Scientist: The target is the sigma-24 subunit of RNA polymerase from Streptomyces, an ECF subfamily sigma factor. The site is a mostly helical surface, with hydrophobic side chains bordered by polar and charged ones.

The target sequence is: MQSLMYEQRFAELYRDHRGAIEAYAARRAHPDRVADVVADVFLTAWRRMEDLGDADELPWLYGVARRTLANDRRSQRRQVSLTELLAAQPATFDSSEHADSAIAMADLVKAFGRLKEEDQEILRLAIWENLSASDQATVLRCSTAAARVRLFRARKRLKKILHGFDSSYGASARVKEQSHA

The starting binder, a 73-residue minibinder, is: MDFKFVEETYKKAEKVAKEKGREKLYNFLRFVYVVTDNPETLEKAAQIALGGVKLGMSDDEIIEKIYKILKKS

The predicted pose of the binder on its target:
Amino acid sequence: MQSLMYEQRFAELYRDHRGAIEAYAARRAHPDRVADVVADVFLTAWRRMEDLGDADELPWLYGVARRTLANDRRSQRRQVSLTELLAAQPATFDSSEHADSAIAMADLVKAFGRLKEEDQEILRLAIWENLSASDQATVLRCSTAAARVRLFRARKRLKKILHGFDSSYGASARVKEQSHA
Amino acid sequence: MDFKFVEETYKKAEKVAKEKGREKLYNFLRFVYVVTDNPETLEKAAQIALGGVKLGMSDDEIIEKIYKILKKS
């Protein structure tokens, strides 16, 4: 079962992708859970590497990570890692060195937090995992076309929320006052 | 539109931010790249990021300048 070739392939898989999976977990789970999530992902990879077949390694591992987090969901809330990722690295955020002058980041964090979970996830996959539409589709178990539509919609919803903070929408009375034509 | 030139310049800005250990700026540039499809906004953001890094501006100062442009687009 575990030949030298199997062990060597696993060692390469771990070395090549451990950092990416750790970052994926850090963006979605409480810091205290990240190490356990990463360990569980790679234990699954060890047991199921033949299921990988000819699929791309990293999107497959992200799919495993997504399932691992889903099984761990009730003990941790993803909102903590999302807020910290947009503002700073976890260590920087925990040090309370977040700048009061970062009004732009506060708006972005607030807008991102108003999105539904599925919108947040497709944006995380595109922004920080830097996945193509086909790789997003693999992680989310949907068609590539559906992933493109979901990303497009998530982007539009985020922009709408951000522009709502601009007070230009809250100044509709002012717009009417100036454009009676 | 010279979208490939704009993308190359933007990728350079991301790379410089990452190589200089400017993680907050890097994460913000990734966010901007995904959120906007306006090449003029991307070009301006890249120029501000590259120039800001060379001038020794803080990540917060650079982000604030880019965000003002993003809000207008």
């Amino acid at each position: 079962m575990q030949s030298l070739m199997y062990e060597q392939r696993f060692a390469e898989l771990y070395r090549d992708h451990r950092g990416a999976i750790e970052a994926y977990a850090a963006r979605r789970a409480h810091p205290d859970r990240v190490a356990d999530v990463v360990a569980d992902v790679f234990l699954t990879a060890w047991r199921r590497m033949e299921d990988l077949g000819d699929a791309d390694e990293l999107p497959w591992l992200y799919g495993v990570a997504r399932r691992t987090l889903a099984n761990d969901r009730r003990s941790q809330r993803r909102q903590v890692s999302l807020t910290e990722l947009l503002a700073a690295q976890p260590a920087t955020f925990d040090s309370s060195e977040h700048a009061d002058s970062a009004i732009a980041m506060a708006d972005l964090v607030k807008a991102f937090g108003r999105l539904k979970e599925e919108d947040q996830e497709i944006l995380r996959l595109a922004i920080w995992e830097n996945l193509s539409a086909s790789d997003q589709a693999t992680v989310l178990r949907c068609s590539t076309a559906a992933a493109r539509v979901r990303l497009f919609r998530a982007r539009k919803r985020l922009k709408k929320i951000l522009h709502g903070f601009d007070s230009s929408y809250g100044a509709s009375a002012r717009v009417k006052e100036q454009s009676h034509a | 539109m010279d979208f490939k030139f704009v993308e190359e310049t933007y990728k350079k800005a991301e790379k410089v931010a990452k190589e200089k250990g400017r993680e907050k700026l890097y994460n913000f540039l990734r966010f901007v790249y995904v959120v906007t499809d306006n090449p003029e906004t991307l070009e301006k953001a890249a120029q501000i990021a590259l120039g800001g890094v060379k001038l020794g501006m803080s990540d917060d100062e650079i982000i604030e300048k880019i965000y003002k442009i993003l809000k207008k687009s």

What holds them together?

Colleague: Mainly the binder's helix 2, which lies against target L108, A126 and I127, and its helix 4, which meets target A104 and M105. Every structure and binding outcome here is computed, and none is measured. Each candidate is compared with the parent, the best design so far.

Scientist: The first candidate has F to V at position 31 and M to E at position 57. Binder F31, in helix 2, touches target L108, I127 and L158, while M57, in a loop, has no steady contact. What happens?

Colleague: Predicted affinity increases, and both edits carry forward. V31 keeps L108 and I127, E57 makes no steady contact, and binder N27 and D60 gain hydrogen bonds to target W128 and S101. The smaller valine may let the helices settle differently, but neither edit can be credited alone.

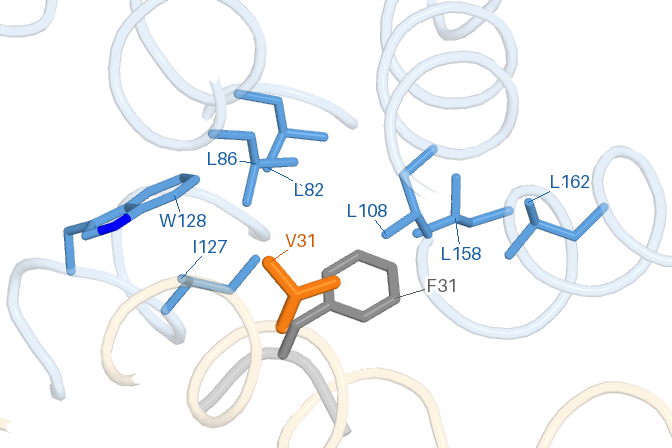
F to V at position 31 near target L108, I127 and L158, with the old side chain gray, the new one orange and target residues blue. In every panel, a dashed line is a polar contact in that particular model; the discussion ignores those that don't recur across predictions.

Scientist: What about Y to R at position 67? This helix 4 tyrosine rests against target A104 and hydrogen-bonds to D107.

Colleague: Predicted affinity decreases sharply, and no reliable binding arrangement emerges. Arginine could in principle pair with D107, so the ring's shape probably matters.

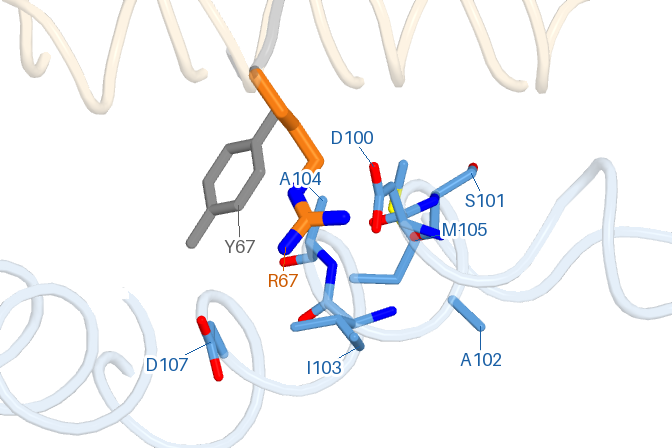
Y to R at position 67, laid onto the parent's pose, near target A104 and D107.

Scientist: And D to N at position 60? That helix 4 aspartate touches target H98 and hydrogen-bonds to S101.

Colleague: This gives an increase in predicted affinity, so N60 joins the parent. It touches S101 without the hydrogen bond, and binder K71 gains a salt bridge with target D166. Removing a negative charge near the target's acidic residues may help.

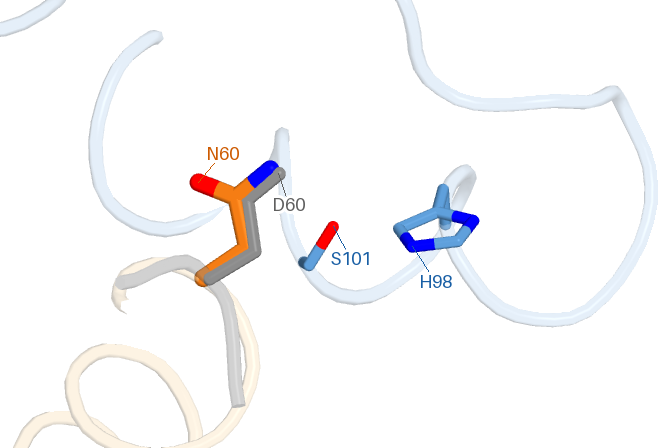
D to N at position 60, beside target H98 and S101.

Scientist: Next is R to I at position 30, in helix 2. The arginine lies against target I127 and hydrogen-bonds to N130 and the backbone of A126 and I127.

Colleague: Predicted affinity decreases greatly, and the binder's placement becomes uncertain. Isoleucine's side chain cannot donate those hydrogen bonds, which is the likely cause.

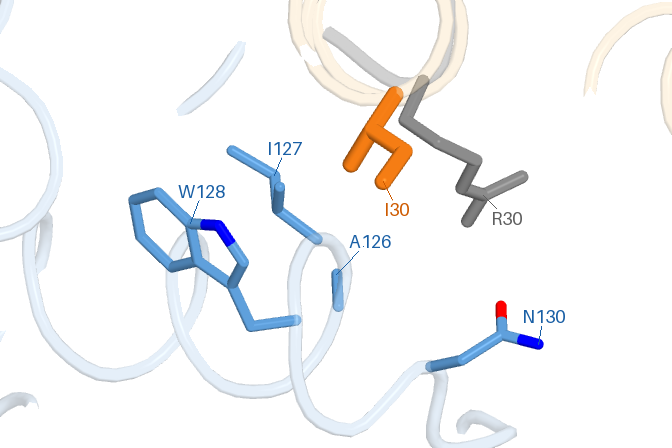
R to I at position 30, near target A126, I127 and N130.

Scientist: Does R to L at position 30 differ, replacing the same contacts?

Colleague: It also brings a large decrease in predicted affinity. L30 only grazes target I127, the binder shifts, and its I63 loses target M105. Hydrophobic bulk seems a poor substitute for arginine's polar tip.

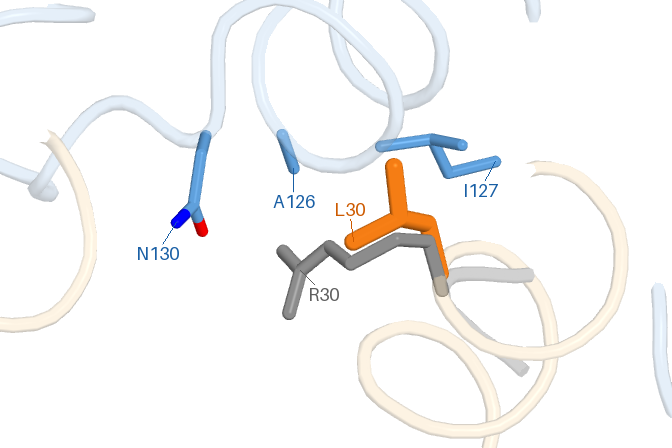
R to L at position 30, near target A126, I127 and N130.

Scientist: How about F to H at position 28, where the helix 2 phenylalanine leans on target L108?

Colleague: Predicted affinity decreases steeply. The binder repositions, with H28 meeting target L86 instead, and binder Y67 loses its hydrogen bond to target D107. A polar ring probably suits this hydrophobic patch poorly.

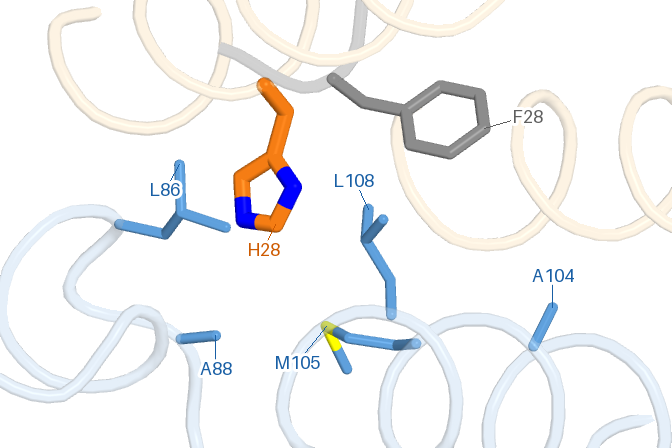
F to H at position 28, among target L86, M105 and L108.

Scientist: Another candidate combines F to V at position 28 with E to N at position 64. Binder F28 touches target L108, and E64, in helix 4, touches D100 and S101 and hydrogen-bonds to the A104 backbone.

Colleague: Predicted affinity is about unchanged, so the parent stays. V28 brushes target M105 and L108, and N64 brushes D100 and A104. Binder Y67 gains contact with L108, perhaps offsetting lost contacts at binder I63 and K71. The edits' separate effects are unknown.

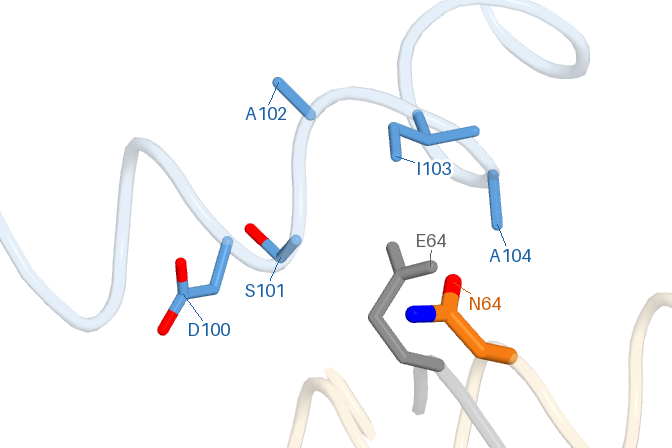
E to N at position 64, near target D100, S101 and A104.

Scientist: What does V to D at position 34 do? This helix 2 valine sits against target A126 and I127, and its backbone hydrogen-bonds to R155.

Colleague: Predicted affinity decreases heavily, with no dependable model of the complex. Although R155 is nearby, a charge is probably costly to bury against those nonpolar residues.

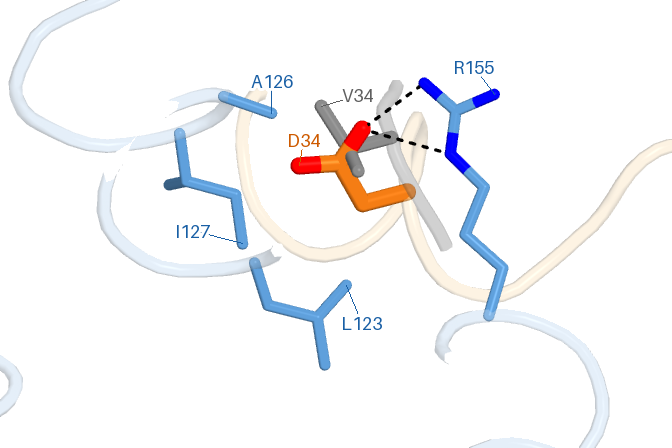
V to D at position 34, near target A126, I127 and R155.

Scientist: Take E to T at position 64 alone, replacing the glutamate that reaches target D100, S101 and A104.

Colleague: Predicted affinity decreases. T64 hydrogen-bonds to the S101 backbone, but the bond to A104 is gone. Threonine may be too short, though the shorter asparagine is tolerated alongside V28, so length is an incomplete explanation.

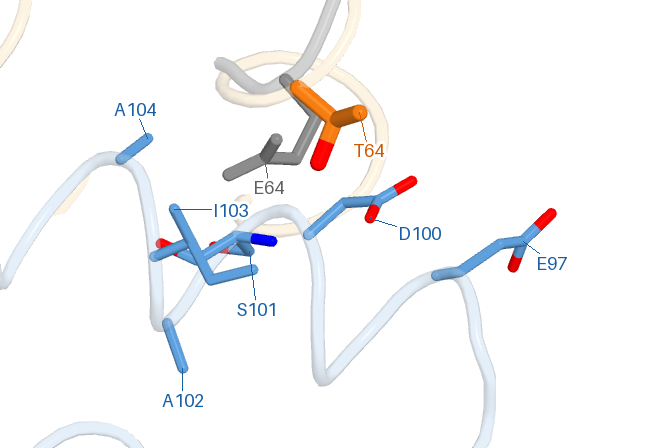
E to T at position 64, near target D100, S101 and A104.

Scientist: And V to L at position 34, where valine meets target A126, I127 and R155?

Colleague: The decrease in predicted affinity is large, and the binder finds no convincing position. Leucine is hydrophobic too, so this spot appears to require valine's compact shape as well.

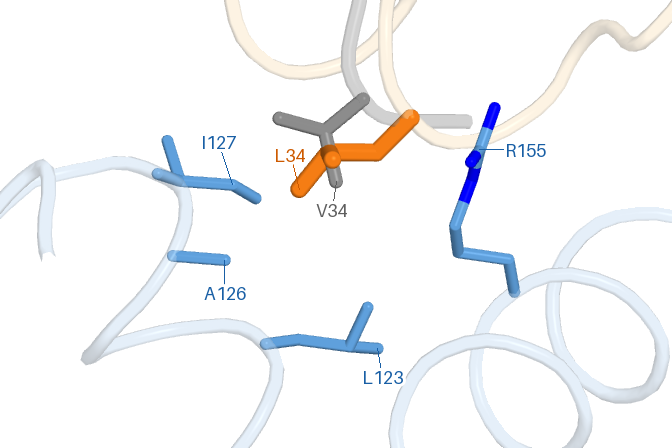
V to L at position 34, near target L123, A126, I127 and R155.

Scientist: Now K to E at position 71. This helix 4 lysine forms salt bridges with target D107 and D166 and touches Y169.

Colleague: Predicted affinity decreases sharply. E71 puts a negative charge close to D166, and binder Y67 loses its hold on D107. Repulsion has likely replaced attraction.

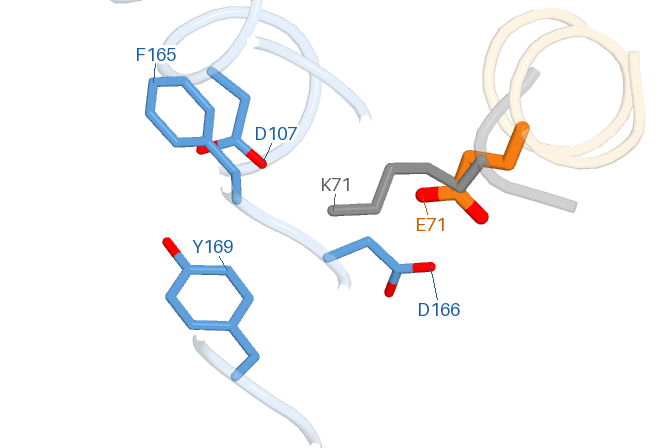
K to E at position 71, near target D107, D166 and Y169.

Scientist: What of Q to N at position 47, in helix 3, which has no steady target contact?

Colleague: Predicted affinity stays about level, and the edit is not kept. N47 makes no steady contact either, so little probably changes at the interface.

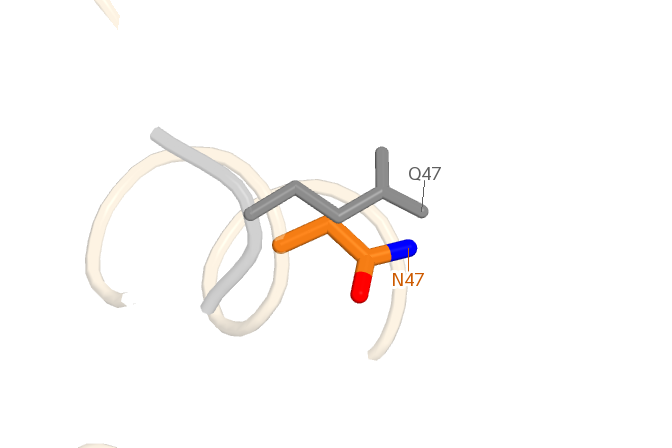
Q to N at position 47, with no target residue close enough to draw.

Scientist: Suppose E to A at position 23 comes with R to Y at position 30. Binder E23, in helix 2, has no steady contact, while R30 bonds to target A126, I127 and N130.

Colleague: Predicted affinity decreases greatly, leaving the binding mode unresolved. Losing R30 is the likelier cause, given the other substitutions there, though A23 may contribute.

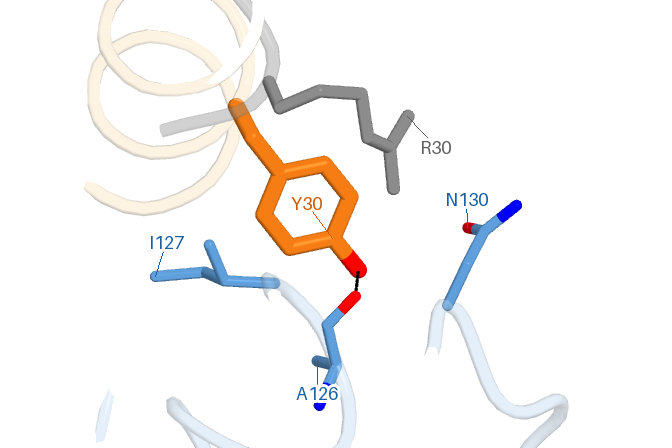
R to Y at position 30, near target A126, I127 and N130.

Scientist: Then R to Q at position 30, exchanging that hydrogen-bonding arginine for a neutral amide?

Colleague: Again there is a steep decrease in predicted affinity, with no trustworthy placement. Glutamine can donate hydrogen bonds, so arginine's reach, charge or broad guanidinium group seems to be needed.

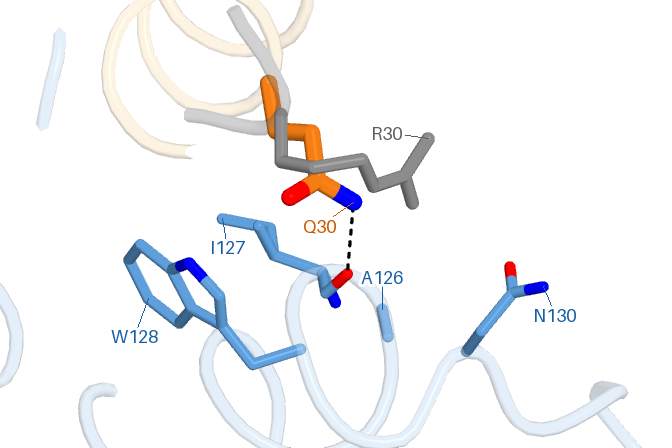
R to Q at position 30, near target A126, I127 and N130.

Scientist: What about S to E at position 73, the binder's last residue? The serine has no steady target contact.

Colleague: Predicted affinity increases, and this becomes the parent. E73 forms a salt bridge with target K159, while binder K71 loses its bridge to D166. The new charge pair at the interface's edge may outweigh that loss.

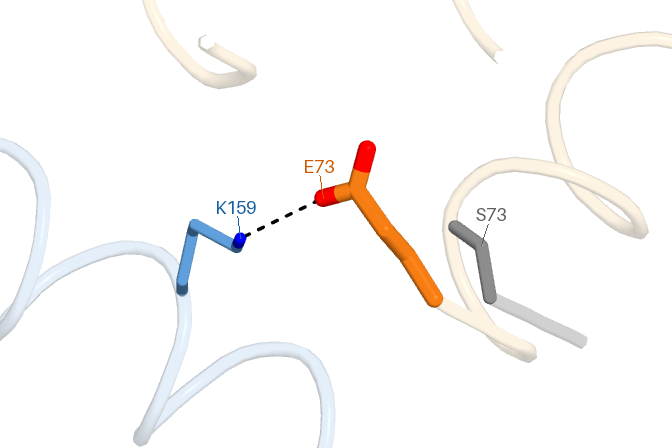
S to E at position 73, beside target K159.

Scientist: And L to F at position 70? This helix 4 leucine only just reaches target H163.

Colleague: An increase in predicted affinity follows, and F70 is kept. It rests against target L162, probably because the larger ring spans a gap. Binder E64 also hydrogen-bonds to the target's A104 backbone, and K71 pairs with D107.

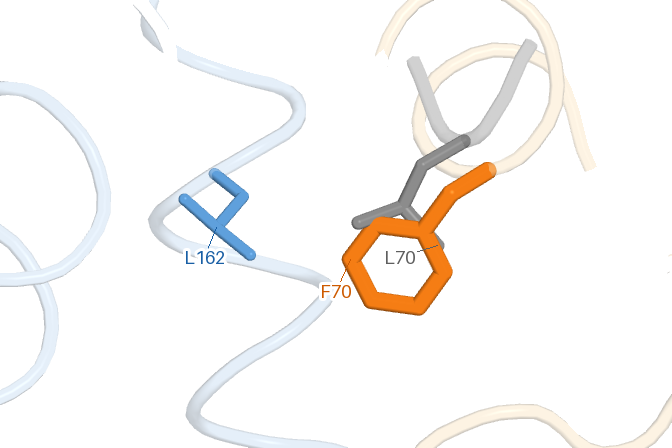
L to F at position 70, beside target L162.

Scientist: How does Y to S at position 67 fare? The tyrosine lies against target A104 and D107 and hydrogen-bonds to D107.

Colleague: Predicted affinity decreases substantially. S67 scarcely reaches A104, and binder E64, F70 and K71 lose their contacts with target A104, L162 and D107, respectively. Serine keeps a hydroxyl but lacks the ring, which apparently helps seat helix 4.

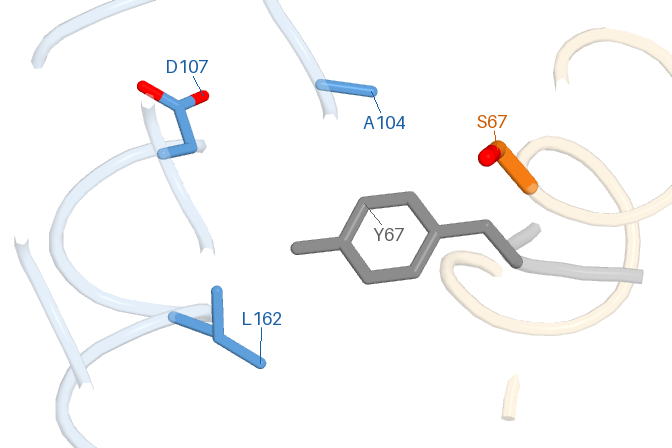
Y to S at position 67, near target A104, D107 and L162.

Scientist: Consider V to S at position 31, where valine nestles among target L108, I127 and W128.

Colleague: Predicted affinity decreases by a wide margin, and the modelled arrangement is unreliable. Both phenylalanine and valine are accommodated here, so serine is probably too small and polar for this patch.

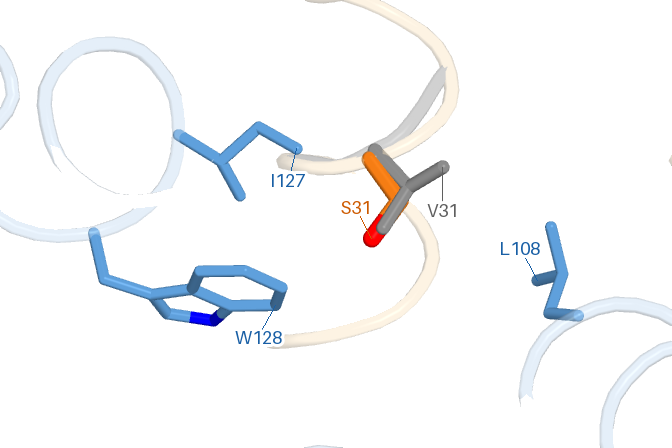
V to S at position 31, laid onto the parent's pose, near target L108, I127 and W128.

Scientist: Which design comes out best overall?

Colleague: The one carrying V31, E57, N60, F70 and E73. Its predicted affinity is far higher than the starting binder's, and its interface is modelled with confidence.

Its sequence is: MDFKFVEETYKKAEKVAKEKGREKLYNFLRVVYVVTDNPETLEKAAQIALGGVKLGESDNEIIEKIYKIFKKE

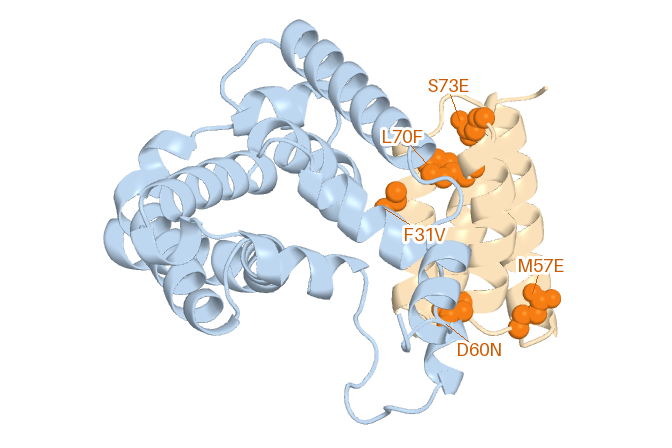
The whole final complex, with the target pale blue, the binder pale orange and side chains that differ from the start as orange spheres.

Scientist: So what does this target want from a binder?

Colleague: On helix 2, the predictions favor arginine at position 30 for target N130 and the A126 and I127 backbone, nonpolar side chains at 28 and 31 around target L108, and compact valine at 34. On helix 4, they favor neutral asparagine at 60, glutamate over threonine at 64, tyrosine at 67 for target A104 and D107, and phenylalanine at 70 for target L162. Complementary charges complete the edge, with binder K71 facing target D107 and binder E73 facing target K159. They argue against replacing binder R30 or Y67, polar side chains at 28 or 31, charge or extra bulk at 34, and an acid at 71.